Q: The target is a VapC family toxin of a type II toxin-antitoxin system, from an Acidimicrobiales bacterium: MSGGLLYVDTSALLRRYVAAPHRLMVVEAMEATSVWVASTLTRTEILLALQEVVVSPEQLSVLWATVRGEWDAFWEVPIDQRCLNRAVDIGGQFGLGTIDALQLAAADRLPRPARFLTLERQQIPAAAELGFEVISALDATQ

The starting design is a 66-residue minibinder: MSIRELVRKMKEFVEENFPELMGMTPEEQKEVFKDFLKELDPDLSEEEIEELAEIFAALFKIWKGR

Backbone model:
Amino acid sequence: MSGGLLYVDTSALLRRYVAAPHRLMVVEAMEATSVWVASTLTRTEILLALQEVVVSPEQLSVLWATVRGEWDAFWEVPIDQRCLNRAVDIGGQFGLGTIDALQLAAADRLPRPARFLTLERQQIPAAAELGFEVISALDATQ
Amino acid sequence: MSIRELVRKMKEFVEENFPELMGMTPEEQKEVFKDFLKELDPDLSEEEIEELAEIFAALFKIWKGR
């Protein structure tokens, strides 16, 4: 677990900001990696997810500010036409829904070796087949 | 310098120098990133500089909007 490159899926990234199962694993994986990557879709998803789970408007405002402040240190992959086309291929190949396919298509742009951090079981076999070292608390065989 | 601040500065550098970087060979790009990293943080080891330069030389081509 030296430096290197980590793609962070929305499911995992959310655990960095809220008290939830697997938070420690997510924080440790992120802090062990030098360069964090996520898609432009991930930023939208995180902000919306926080809005849904955080009851206090004051807490939400603080968490949104935290996310926005940390986001400047993420390397962003655009959801452009190349990503959209690739997501169709990945989604068809691995039987994934649109959002999962877009996450993997964005990650697929990265050079290997790279790590893929997720808490979505359905993403794990796809990420492994695409050549990532997958980090998750979940077992793909389940 | 923290690795988070280093990444922020690298994003700024890429934004400011994108046309020049795209006109270089891969080897030239890597050397530019190595030189910039040394300037940013003199405490980085040669191994760290090599790894980060390789990463950024690959990443800058997938810059948002490119």

Where do they meet?

A: The binder's first and third helices lie against target residues S34 to W36 and D72 to E76, with the third also reaching G4, L5, R109 and P111. Every structure and outcome here is computed rather than measured.

Q: The first trial is R to V at position 4, in the binder's first helix. The arginine touches target W36 and A73 and hydrogen-bonds to the S34 backbone. How would you describe the impact on binding?

A: Strongly negative, the predictions say. Valine keeps both packing partners but loses the hydrogen bond, while binder R8 leaves target A73 and binder M10 leaves target W75. Its branched side chain may sit awkwardly here.

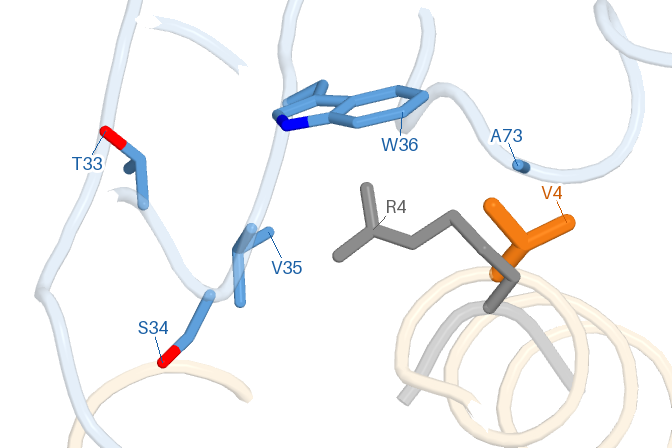
R to V at position 4, with the old side chain gray, the new one orange, and target residues including S34, W36 and A73 blue. The close-ups each come from a single predicted structure, whose polar contacts are dashed; the description keeps to bonds found in a majority of the models.

Q: Does replacing that same arginine differently, R to P at position 4, help or harm?

A: It helps predicted binding, and this becomes the parent sequence for further trials. Proline touches only target W36, while binder I3 and V7 gain target V35. The hydrogen bond is lost here too, so it seems dispensable. Proline often suits a helix's first turn and may seat this one better.

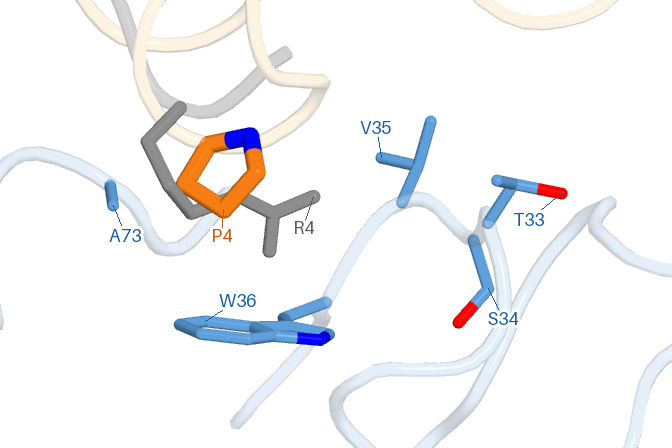
R to P at position 4, beside target S34, V35, W36 and A73.

Q: Binder G65, ending the third helix, has no steady target contact. Does G to E at position 65 improve recognition?

A: No, predicted recognition worsens greatly. The glutamate forms a salt bridge with target R82 and binder R66 reaches target P78, but binder I3 loses target V35. These contacts hardly explain so large a drop.

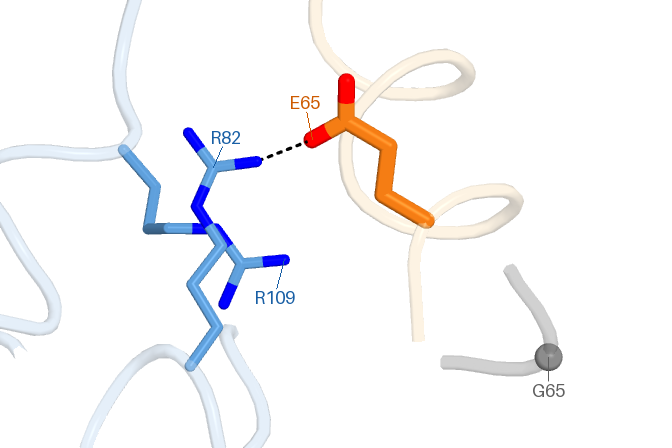
G to E at position 65, near target R82 and R109, with the old binder laid onto the new pose.

Q: Binder I3 rests against target T33, S34 and V35. Good or bad for binding: I to L at position 3?

A: Bad, as modelled. Leucine keeps only target S34, suggesting that isoleucine's shape fits this spot better.

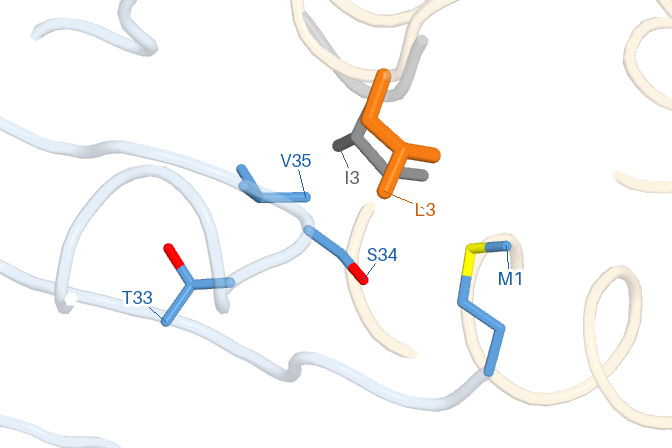
I to L at position 3, beside target T33, S34 and V35.

Q: Next come E to F at position 15, G to E at position 65 and R to S at position 66. None of the old residues steadily touches the target. How would you characterise the effect?

A: Favourable: predicted binding improves, and all three enter the parent sequence. Binder E65 bridges to both target R82 and R109, binder S66 meets target P78, and binder W63 gains a hydrogen bond to the target's E76 backbone. Binder F15 makes no steady contact. The fuller charge pairing may help, but the glutamate alone did harm, so credit belongs to the combination.

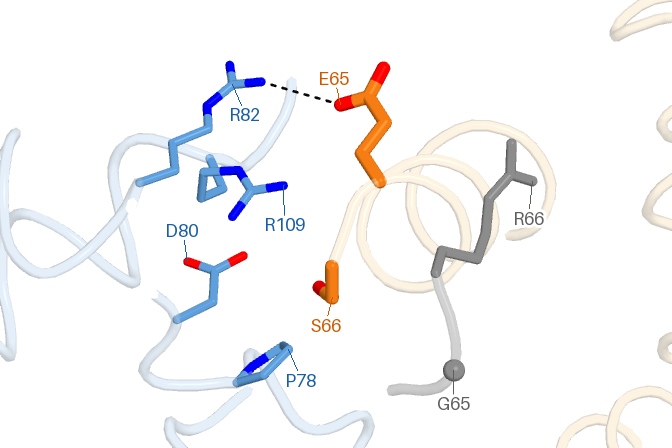
G to E at position 65 and R to S at position 66, near target P78, R82 and R109, with the old binder laid onto the new pose.

Q: Binder K38, in the second helix, has no lasting target contact. Could K to R at position 38 cost some grip?

A: No, the predicted grip stays about the same, and the parent sequence stands. Arginine keeps the charge and likewise stays off the target.

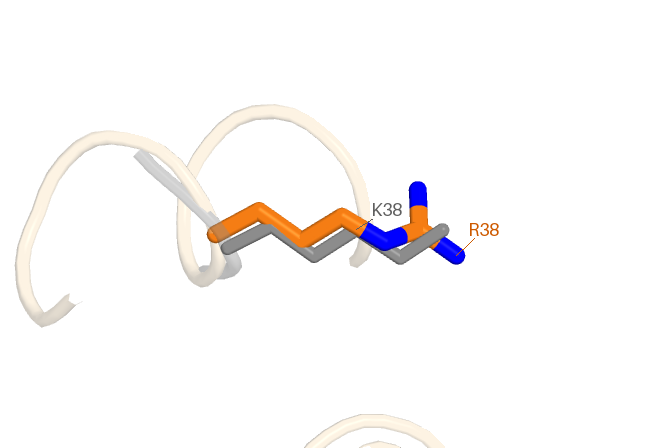
K to R at position 38, with no target residue close enough to draw.

Q: Binder L21, in the first helix, also lies off the interface. What is the impact of L to F at position 21?

A: Very negative, in the prediction. Phenylalanine makes no steady target contact, yet the interface shifts: binder M10 and F60 replace F56 and W63 against target W75, and binder V7 loses target A73. The larger ring may disturb how the binder's helices fit together.

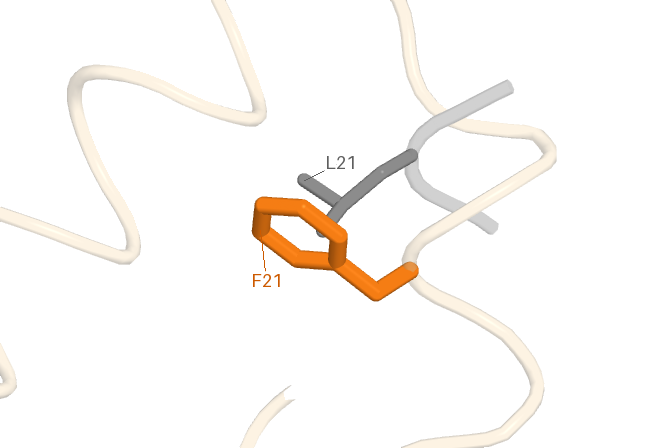
L to F at position 21, with no target residue within drawing range.

Q: Now take P to W at position 4, F to Y at position 56 and S to H at position 66. The old residues touch target W36, W75 and P78, respectively. Plainly, does this help or harm?

A: It harms predicted binding badly. Each keeps its partner and the tryptophan adds target E70 and A73, but binder I3 and V7 lose target V35, and binder R8 loses target D72. Added bulk may displace the first helix, though no replacement is isolated.

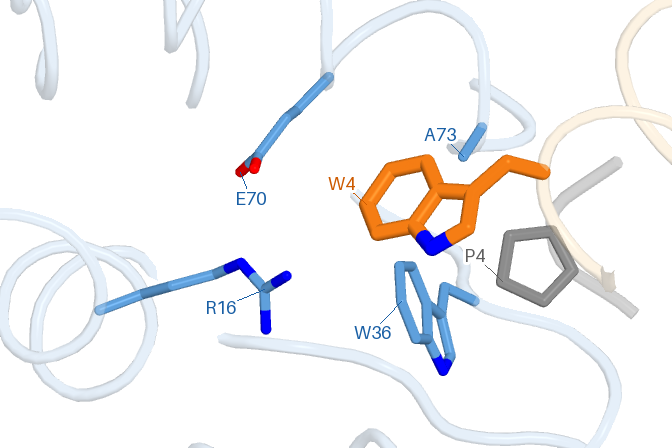
P to W at position 4, beside target W36, E70 and A73.

Q: Binder M22 has no steady partner on the target. Does M to L at position 22 improve recognition?

A: No, computed recognition is essentially unaffected, so methionine stays. Leucine is similarly hydrophobic and finds no partner either.

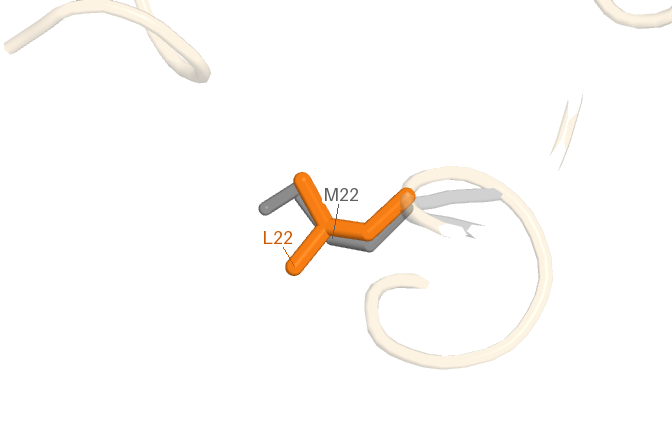
M to L at position 22, with no target residue near enough to show.

Q: Binder I3 touches target S34 and V35, binder E48 touches target M1, and binder I49 has no regular contact. Good or bad: I to M at position 3, E to K at position 48 and I to V at position 49?

A: Neither, by the predictions, and none is kept. Methionine touches only target S34, lysine hydrogen-bonds to that same serine, and valine stays clear. Binder L59 gains target V37. Gains and losses may cancel.

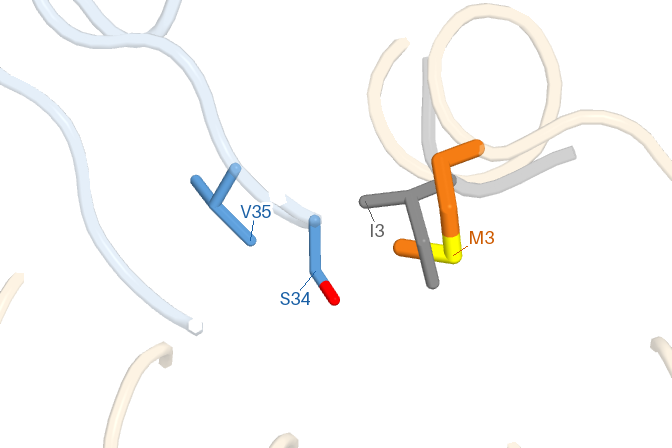
I to M at position 3, beside target S34 and V35.

Q: Binder P4 touches target W36, binder M10 grazes target W75, and binder E51 touches target M1. Characterise P to L at position 4, M to F at position 10 and E to N at position 51.

A: Highly unfavourable: modelled binding suffers. Leucine adds target A73, phenylalanine settles against target W75, and asparagine only brushes target S2. Meanwhile binder I3 and V7 lose target V35, and binder F56 loses target W75. The new packing may come at the expense of the old, but the blame cannot be divided.

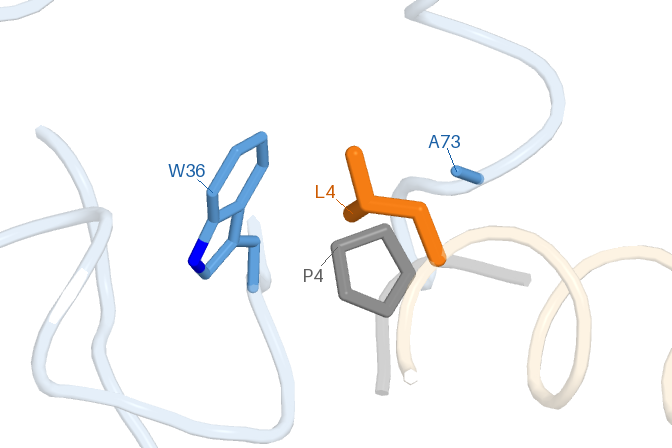
P to L at position 4, beside target W36 and A73.

Q: Binder L52, in the third helix, only skims target V35. Could L to F at position 52 loosen the grip?

A: No, the expected grip is much as before. The ring does lie against target V35, apparently to little benefit, and leucine stays.

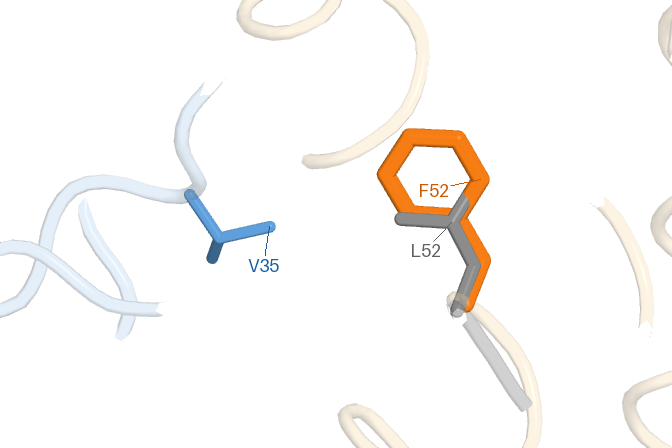
L to F at position 52, beside target V35.

Q: Binder R8 lies along target D72 and A73. How would you describe the impact of R to H at position 8?

A: Negative, going by the prediction. Histidine keeps target D72 but not A73, and binder I3 loses target V35, although binder K11 gains a hydrogen bond to the target's W71 backbone. Arginine's reach and charge probably suit this acidic spot better.

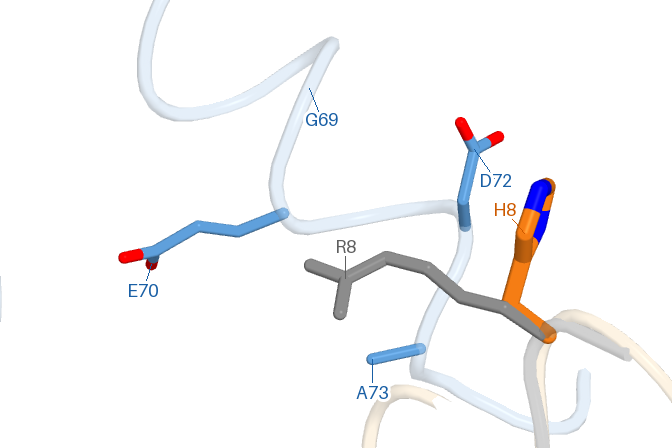
R to H at position 8, beside target E70, D72 and A73.

Q: That arginine changes again in R to Q at position 8, with F to L at position 56 and F to L at position 60. Binder F56 rests on target W75, which binder F60 just grazes. Help or harm?

A: Severe harm is predicted. Glutamine holds only target D72, while the leucines contact target W75 much as the rings did. Binder L59 loses its backbone hydrogen bond to that tryptophan, and binder I3 loses target V35. Lost charge, smaller side chains or both could be responsible.

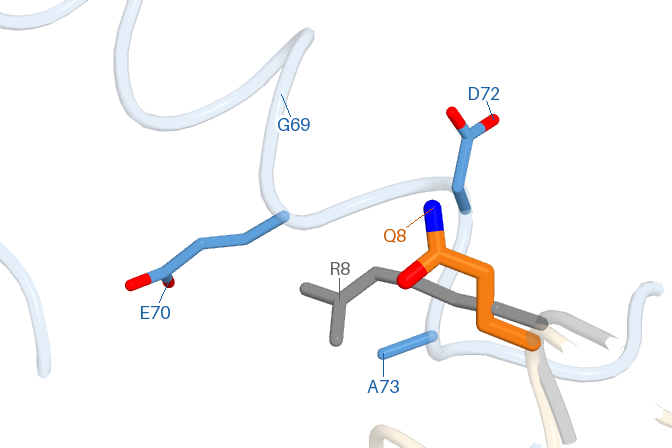
R to Q at position 8, beside target E70, D72 and A73.

Q: Consider R to K at position 8, A to L at position 58 and S to F at position 66. The arginine touches target D72 and A73, the alanine target P111, and the serine target P78. Does recognition improve?

A: No, predicted recognition worsens sharply. Lysine keeps only target D72, leucine stays on target P111, and phenylalanine spreads over target P78, D80 and R109. Binder I3 again loses target V35. Bulk along the third helix may shift the binder, or lysine may be a poor substitute.

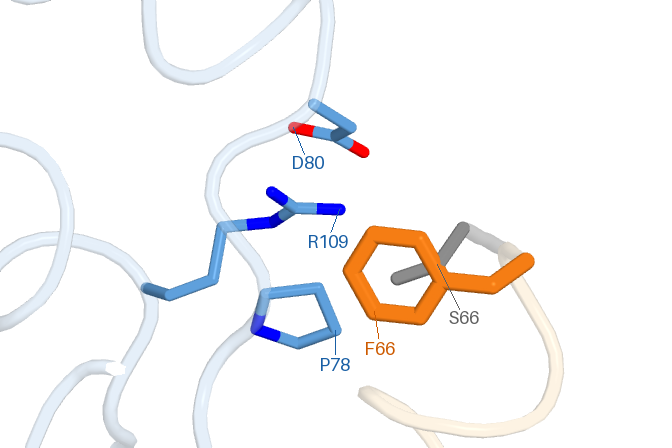
S to F at position 66, beside target P78, D80 and R109.

Q: Binder R8 and S66 have those same partners, and binder E65 pairs with target R82 and R109. Good or bad: R to V at position 8, E to S at position 65 and S to I at position 66?

A: Very bad for computed binding. Valine and isoleucine keep the old contacts, but the salt bridges give way to a hydrogen bond with target R109, and binder I3 slips off target V35. Lost charge pairing is a plausible cause, though not an isolated one.

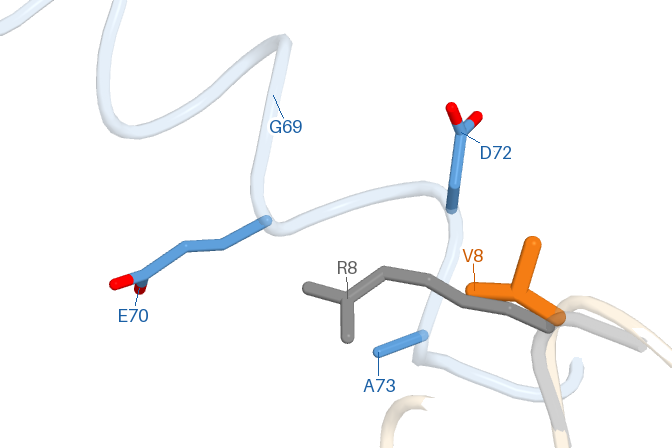
R to V at position 8, beside target E70, D72 and A73.

Q: Binder K11 hydrogen-bonds to the backbone of target D72 and F74 and leans on F74 and W75. Binder E51 touches target M1, and binder I62 target R109. Characterise K to I at position 11, E to K at position 51 and I to V at position 62.

A: Unfavourable: predicted binding suffers greatly. Isoleucine retains only target W75, the new lysine has no steady partner, and valine keeps target R109, adding a backbone hydrogen bond. Binder I3 and V7 lose target V35, and V7 also loses target A73. Isoleucine's side chain cannot donate hydrogen bonds, which may unseat the first helix, although the other replacements could contribute.

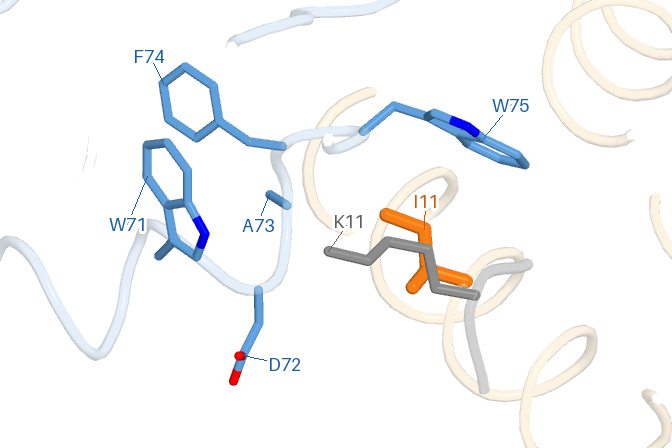
K to I at position 11, beside target D72, F74 and W75.

Q: Which design comes out best overall?

A: The one carrying R to P at position 4, E to F at position 15, G to E at position 65 and R to S at position 66. It is predicted to bind far better than the start, with a confidently modelled interface: MSIPELVRKMKEFVFENFPELMGMTPEEQKEVFKDFLKELDPDLSEEEIEELAEIFAALFKIWKES

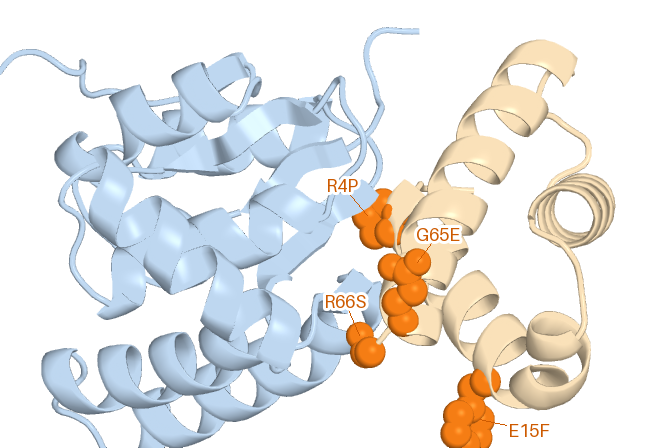
The whole final complex, with the target pale blue, the binder pale orange, and side chains that differ from the start as orange spheres.

Q: So what does this target want from a binder?

A: In the first helix, the predictions favour binder I3 and V7 as compact hydrophobic cover for target V35, and proline at position 4 against target W36. They also favour keeping the long, positive binder R8 and K11 beside target D72 to F74.

In the third helix, they favour a hydrophobic face: binder I55 on target L5 and V35, binder F56, L59 and W63 around target W75, and binder A58 and I62 at target P111 and R109. At the tip, they favour an acidic residue at position 65 facing target R82 and R109, though only as seen alongside binder F15 and S66.

They disfavour valine at position 4, leucine at 3, histidine at 8 and phenylalanine at 21. More tentatively, since these changes came in groups, they argue against bulk at positions 4, 58 and 66, even when it adds contacts.